We begin with a helical minibinder of 69 residues, set against its target, a peptidase C39 domain-containing protein.

Here is the starting design: SYDDLSPDDQRVVRRYEAIVRFVDEFGRTDEAARAAKALLERLQAEGRSLREIVEEVYRLLEKFAMDRN

And here is the target: MKNPQTRALMIGKYGCLAMCYLYCMGIIPESEGEMIKHISTAMDKGLLDEECTVLNASALLHFFTGKNWHVEKKEIKDISRIKGPTPVRYVYFDEKGKEHGHWVVVEDGKIVFNSISNSVCVKIGKPASARIITLYK

Predicted complex (target, then binder):
Amino acid sequence: MKNPQTRALMIGKYGCLAMCYLYCMGIIPESEGEMIKHISTAMDKGLLDEECTVLNASALLHFFTGKNWHVEKKEIKDISRIKGPTPVRYVYFDEKGKEHGHWVVVEDGKIVFNSISNSVCVKIGKPASARIITLYK
Amino acid sequence: SYDDLSPDDQRVVRRYEAIVRFVDEFGRTDEAARAAKALLERLQAEGRSLREIVEEVYRLLEKFAMDRN
Repeated sequence: MKNPQTRALMIGKYGCLAMCYLYCMGIIPESEGEMIKHISTAMDKGLLDEECTVLNASALLHFFTGKNWHVEKKEIKDISRIKGPTPVRYVYFDEKGKEHGHWVVVEDGKIVFNSISNSVCVKIGKPASARIITLYK
Repeated sequence: SYDDLSPDDQRVVRRYEAIVRFVDEFGRTDEAARAAKALLERLQAEGRSLREIVEEVYRLLEKFAMDRN
């Protein structure tokens, strides 16, 4: 089993999308420790790699809820038409042209969850991609 | 040993371990995991390097809504 302190640091650094998925599923951790435990357990199942890459979003959501979800990748230019809780990636390009991204949850056209409240991506970037979640059954 | 590997090589090892866990847990039921299992087993039988296996499996998983931060 991986060193818990190292894993906690990796989740804090790279876990924004996984946290967005937890939020969208209505799983509201009571503490940072509880959030880290959910994500760490998903890593143990191979649903996330050690840098929190989501290996299969539908499998991750099934693990969280026991339900079958479909996840569609969609390019977007604004968040105004997003109604239900939806992970959205904000992107900006720095002075060297390097892309920087950060995931938040949008609901009713507003950001309702952000793991980093002062994210530069959100402040000066633009929404670029969404993960549309629908229930199969 | 793992600690003697470069950061890039350590990442390859960690990703390989994640693939194996994913395939072991979900390879009988999940469509993406089943496809990843078949590819993993084929590339292993072909004698492909660890890095090549990780690269090919991650490329496959991108078709099934895999995402990087």

Every structure and binding outcome we discuss is computed, and none is measured.

The binder's first helix lies along a target loop. Binder R11, R14, R15 and R21 face its acidic stretch, D49, E50 and E51, while binder F22 rests on target G46, L55 and N56. Binder E25 pairs with target K45. The third helix also covers target L55, and the binder's tail runs past target V54 toward Y14.

Each candidate carries one or more swaps in the binder, and we compare it with the best design so far, the parent sequence.

## Candidate 1: R14->W

R14->W versus the parent sequence: the predicted advantage goes to the variant. This first-helix position gives up a salt bridge to target E51, and the tryptophan lies against target M10, E50 and E51. Its broad ring plausibly buries enough surface to repay the lost charge pair. Elsewhere, binder D67 gains contact with target V54, and binder Y58 leaves target L55. We keep the swap.

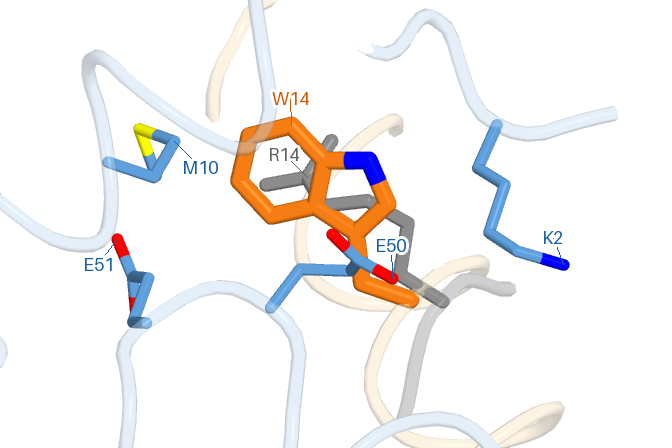
Here is R14->W, with the old side chain gray, the new one orange, and target K2, M10, E50 and E51 blue. The close-ups each come from a single predicted structure, whose polar contacts are dashed; the text follows the consensus of the predictions, so the two can differ.

## Candidate 2: R15->E, F22->W, F26->L, F64->M

Honestly, the mutant with R15->E, F22->W, F26->L and F64->M looks like a big step backward in the prediction. It cannot be placed reliably on the target, so we reason from the old contacts. Binder R15 pairs with target D49 and E51, which would probably repel a glutamate. Binder F22 and F26 cover the patch around target G46, while F64 only grazes target K73. We cannot single out a culprit, and we keep none.

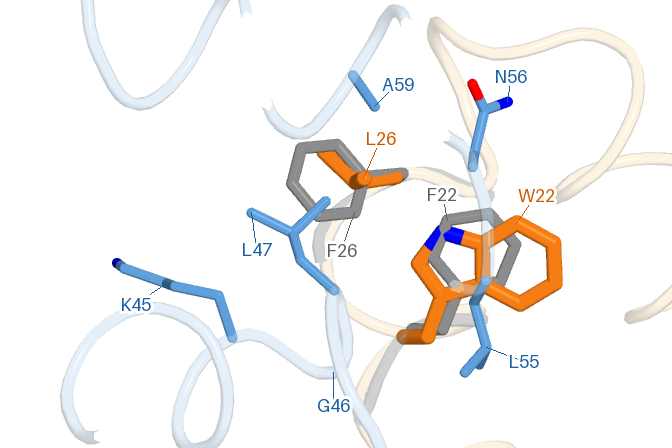
F22->W and F26->L are overlaid on the parent's pose, beside target K45, G46, L47, L55, N56 and A59.

## Candidate 3: R21->D, F26->Q, A32->N, L61->S

A note on R21->D, F26->Q, A32->N and L61->S: predicted binding goes sharply down. Again, no dependable pose emerges. In the parent, binder R21 touches target D44, an awkward neighbor for an aspartate. Binder F26 and L61 cover target L47 and L55, so polar replacements may sacrifice hydrophobic packing. Binder A32, on the second helix, hardly reaches the target. We drop all four.

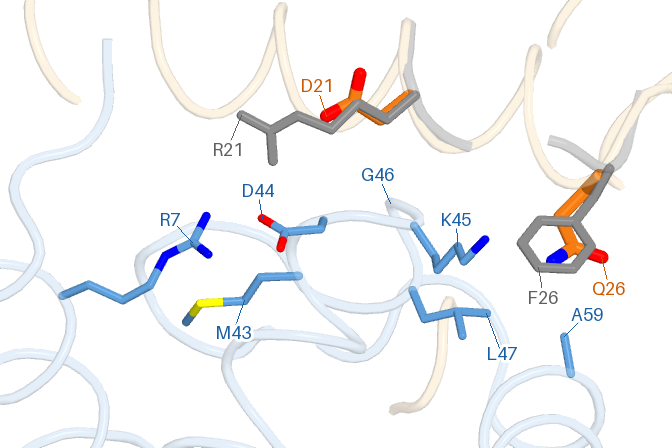
R21->D and F26->Q are superimposed on the parent's pose, with target R7, M43, D44, K45, G46, L47 and A59.

## Candidate 4: F26->Y, R68->E

The computed effect of F26->Y with R68->E on binding is positive. The tyrosine keeps an aromatic ring on target L47, though contact with target K45 goes. In the tail, where the arginine only brushes the surface, E68 makes a backbone hydrogen bond with target W103. Either swap could be responsible, and both go forward.

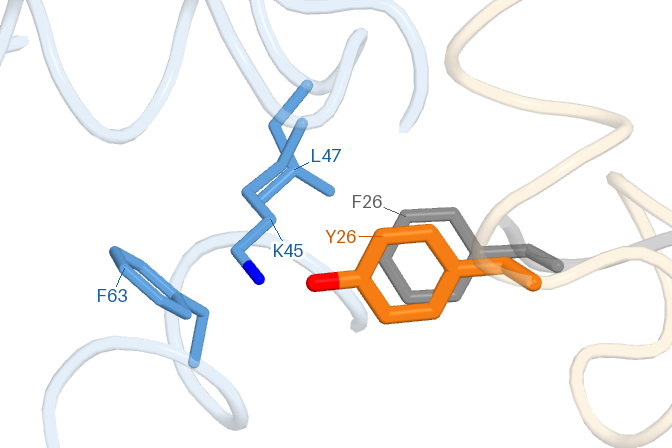
F26->Y appears beside target K45, L47 and F63.

## Candidate 5: E25->R

For E25->R, predicted binding to the target is much lower. This first-helix position still touches target K45, but a salt bridge becomes a meeting of two positive charges. Repulsion is the likely cost, and the parent sequence stands.

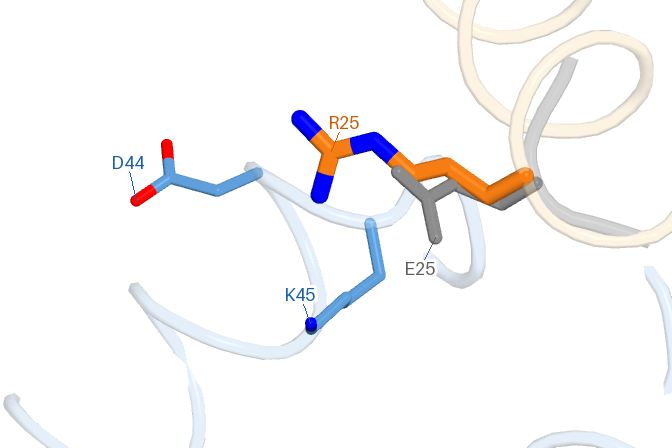
E25->R is shown with target D44 and K45.

## Candidate 6: M66->K

M66->K versus the parent sequence: the parent has the advantage in modelled binding. Both tail residues lie on target T53 and L55 and make a backbone hydrogen bond with target K73. However, binder A65 loses its hold on target A57, and binder E68 its bond to target W103. A charge on this partly greasy patch may unsettle the tail, so methionine stays.

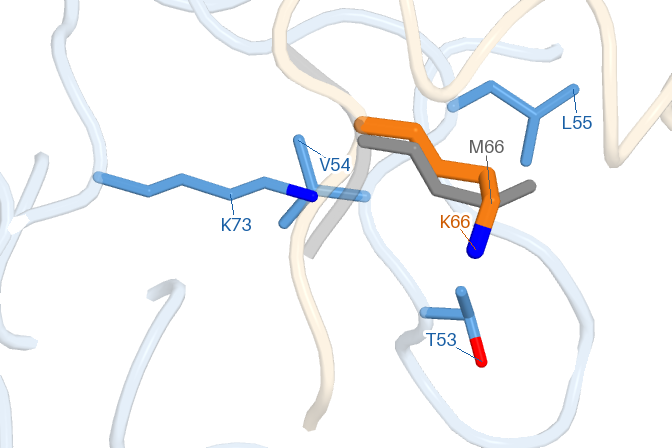
M66->K sits among target T53, V54, L55 and K73.

## Candidate 7: A18->Y, R21->W

Frankly, the A18->Y and R21->W mutant looks like a major predicted setback, with no trustworthy placement on the target. In the parent's first helix, little A18 tucks against target D49 and L55, while R21 bonds to target E50 and the backbone of M43. Two bulky rings may simply not fit, and tryptophan cannot replace that salt bridge. Neither swap is kept.

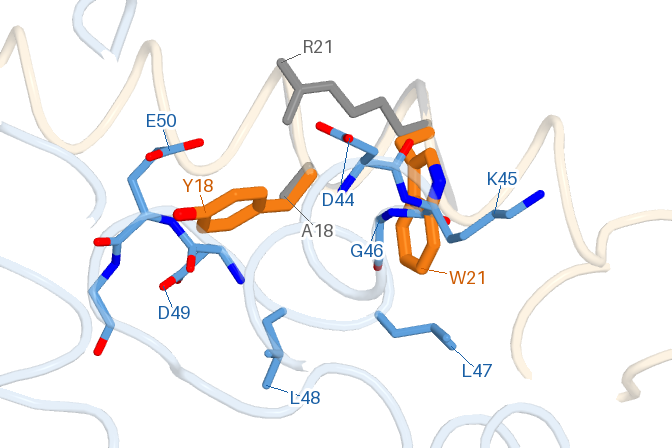
A18->Y and R21->W are laid over the parent's pose, alongside target residues D44 through E51.

## Candidate 8: E25->Y, D67->I

With E25->Y and D67->I, note that computed binding goes down. The tyrosine still touches target K45, without the salt bridge. In the tail, D67 pairs with target R131 and hydrogen-bonds to target Y21 and the backbone of V54. Isoleucine trades those bonds for packing on target T53, V54 and L55, and binder A65 and M66 lose contacts too. A shifted tail is a plausible cause, though the swaps are not separated. We discard both.

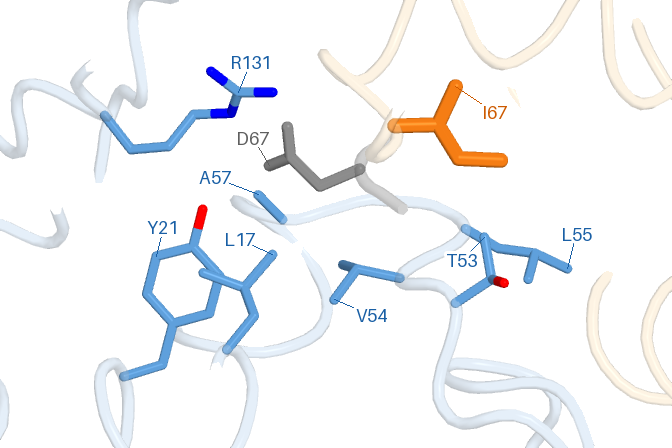
D67->I is drawn with target L17, Y21, T53, V54, L55, A57 and R131.

## Candidate 9: A65->N

The effect of A65->N on predicted binding is positive. Alanine, early in the tail, already touches target A57 and bonds to it backbone to backbone. Asparagine preserves that, reaches target N56 and adds a hydrogen bond to target S58. A small amide seems to suit this polar edge, even though binder D67 loses its bond to target Y21. This becomes the parent sequence.

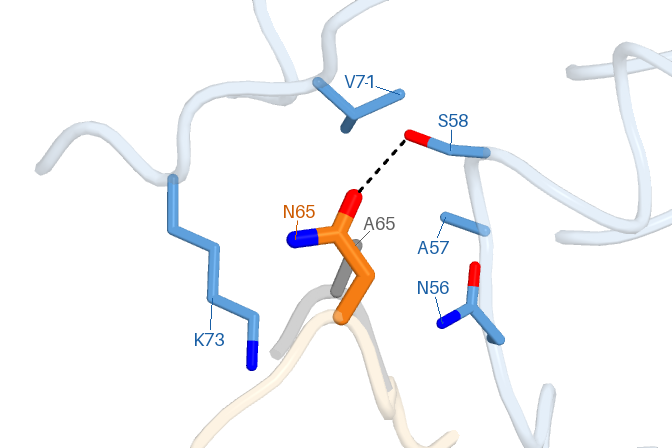
A65->N appears among target N56, A57, S58, V71 and K73.

## Candidate 10: D30->N

For D30->N, modelled binding to the target is higher. The position lies in the loop after the binder's first helix, and either residue only skims target N56 and A59. The swap removes a negative charge while preserving shape, but the contacts do not explain the gain. We carry it forward.

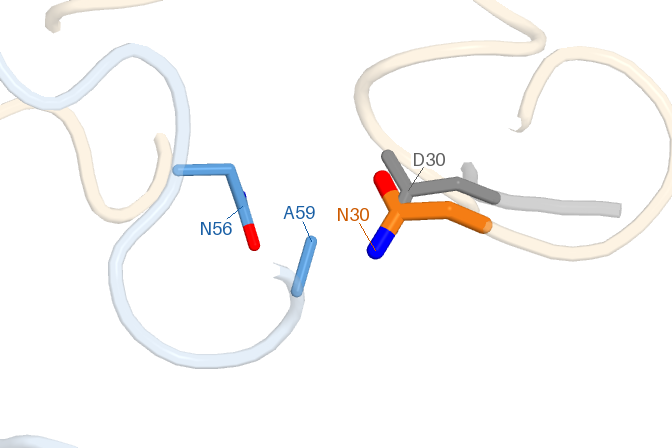
D30->N is shown near target N56 and A59.

## Candidate 11: A18->K, F64->A

A18->K with F64->A versus the parent sequence: a large predicted advantage to the parent. The lysine finds a salt bridge with target E50, but it also approaches positively charged target R7 and takes over binder R21's bond to the backbone of target M43. Binder A64 gains a backbone bond to target K73. New bonds evidently guarantee nothing. Crowding at position 18 may outweigh them, although losing the ring at 64 could also matter. We keep neither.

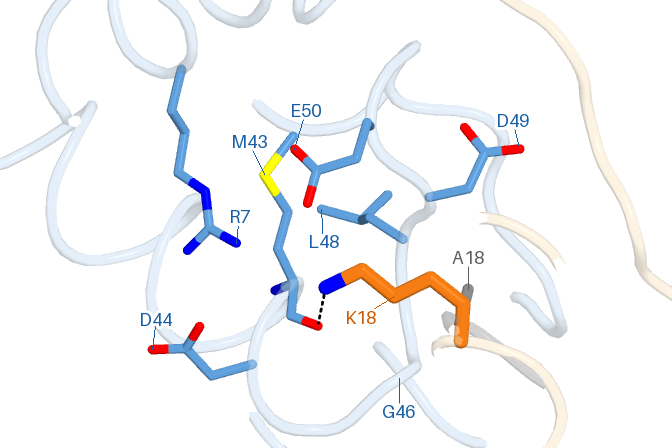
A18->K is pictured with target R7, M43, D44, G46, L48, D49 and E50.

## Candidate 12: M66->L

Honestly, the M66->L mutant looks like a wash in the prediction. Leucine reproduces methionine's contacts with target T53, L55 and K73. Set beside the lysine result, this suggests that being nonpolar matters more here than exact shape. The parent sequence is unchanged.

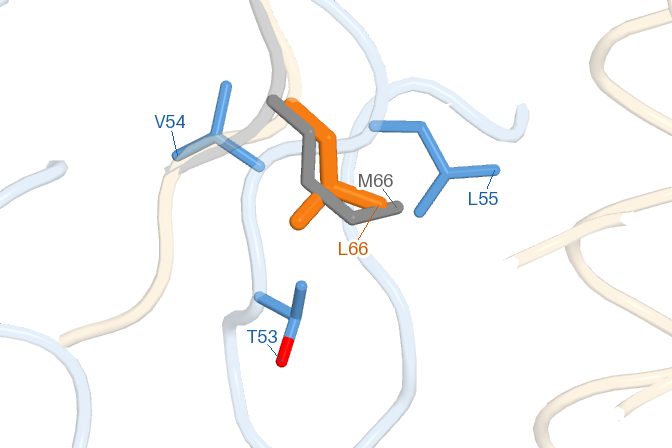
M66->L lies beside target T53, V54 and L55.

## Candidate 13: R11->Y

A note on R11->Y: expected binding goes down. Early in the first helix, tyrosine still leans on target E51 but cannot form arginine's salt bridge. Binder R21 picks up a bridge to target E50, apparently too little compensation. Charge seems to be what counts at position 11, and arginine stays.

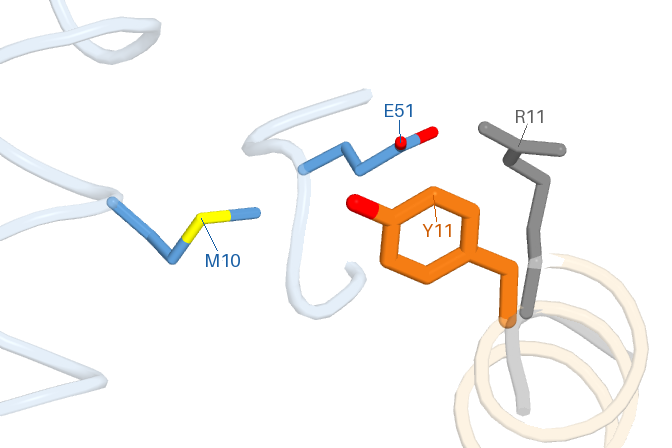
R11->Y appears with target M10 and E51.

## Candidate 14: D3->E, P7->E, W14->R, M66->F

The combined effect of D3->E, P7->E, W14->R and M66->F on computed binding is positive. Neither glutamate makes lasting contact with the target. Position 14 returns to arginine, leaving target M10 for M1 and recovering the salt bridge with target E51. Phenylalanine retains methionine's contacts with target T53, L55 and K73.

Since tryptophan beats arginine in our first comparison, we should not assume the reversal helps. The larger nonpolar surface at 66 might, but no swap is isolated. All four go forward.

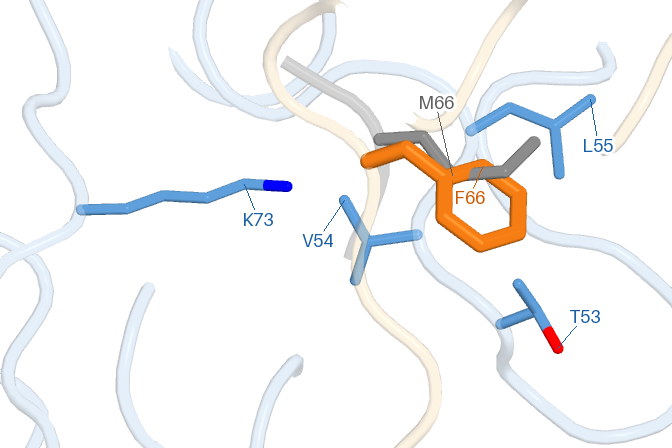
M66->F is drawn against target T53, V54, L55 and K73.

## Candidate 15: Y26->F, V57->I

For Y26->F with V57->I, predicted binding holds steady. Phenylalanine stays on target L47 and regains target K45, while binder position 57, on the third helix, has no stable target contact either way. This hints that the tyrosine's hydroxyl is dispensable. We stay with the parent sequence.

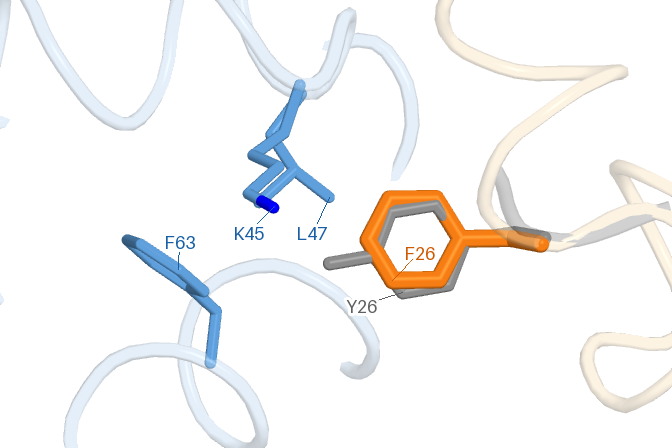
Y26->F is shown alongside target K45, L47 and F63.

## Candidate 16: E25->W, N69->Y

E25->W with N69->Y versus the parent sequence: a predicted tie. Tryptophan rests on target K45 without a salt bridge. At the tail's tip, tyrosine stays against target Y14, loses the hydrogen bond to its backbone and adds contact with target C16. Packing may offset the lost polar bonds, or one swap may mask the other. Neither is adopted.

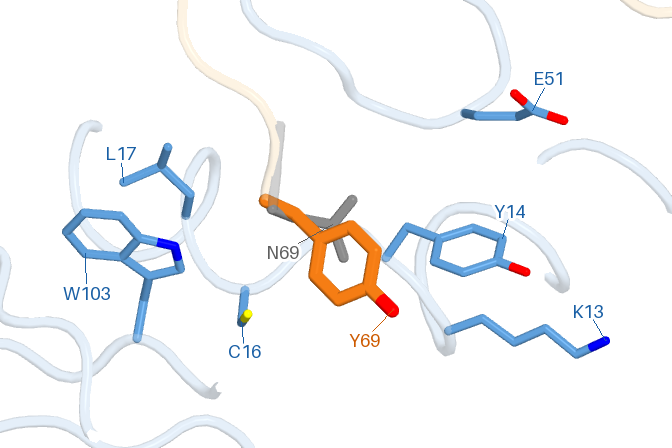
N69->Y appears among target K13, Y14, C16, L17, E51 and W103.

## Candidate 17: F22->H

Frankly, the F22->H mutant looks like a long step backward in modelled binding. From the first helix, phenylalanine covers target G46, L47, L55 and N56. Histidine adds a hydrogen bond to the backbone of target G46 but loses target L47, and binder E25 loses its salt bridge with target K45. The smaller, more polar ring is probably a poor match for these leucines. Phenylalanine stays.

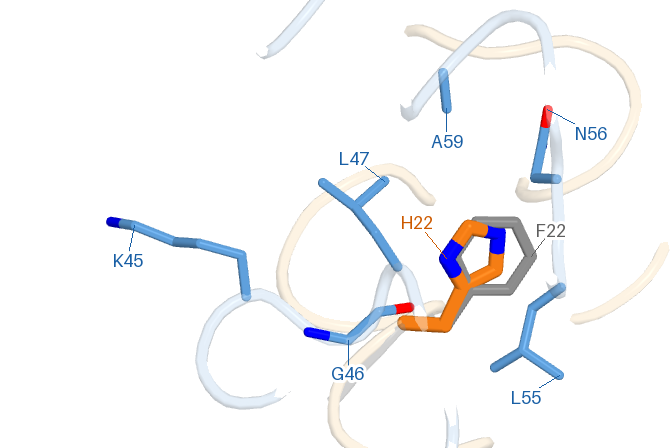
F22->H is pictured with target K45, G46, L47, L55, N56 and A59.

## What this target wants

The best design overall is candidate 14, predicted to bind far better than the start, in a confidently modelled pose. It carries D3->E, P7->E, F26->Y, D30->N, A65->N, M66->F and R68->E, with position 14 back at arginine.

Here is its sequence: SYEDLSEDDQRVVRRYEAIVRFVDEYGRTNEAARAAKALLERLQAEGRSLREIVEEVYRLLEKFNFDEN

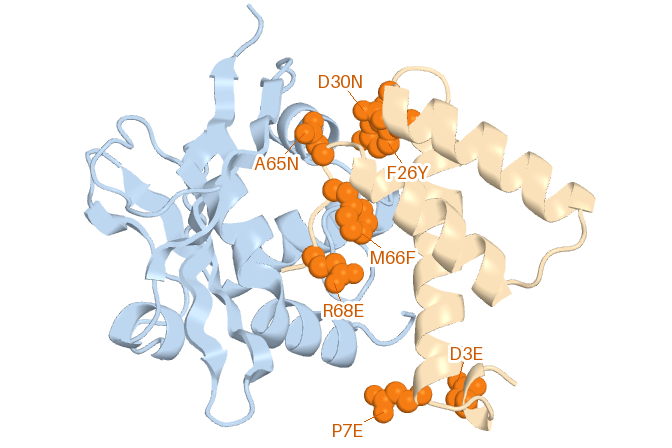
The whole final complex shows the target in pale blue and the binder in pale orange, with side chains that differ from the start as orange spheres.

The predictions favor a first helix that offers positive charge to target D49, E50 and E51, through binder R11, R15 and R21. The evidence is cleanest for R11, while position 14 accepts either arginine or tryptophan. They also favor a hydrophobic cover over target L47 and L55: phenylalanine at binder position 22, an aromatic ring at 26, leucine at 61 and a nonpolar side chain at 66.

Around that center, they favor asparagine at binder position 65, bonding to target S58, and at 30, which bonds to target N56 in the final model. Binder Y58 bonds to target D49, and binder D67 appears to pin the tail to target V54 and R131.

They argue against a positive charge at binder position 25, opposite target K45, and against histidine at 22 or lysine at 66. Large side chains at 18 also look risky, though we only see them alongside other swaps, so alanine remains the safer choice there.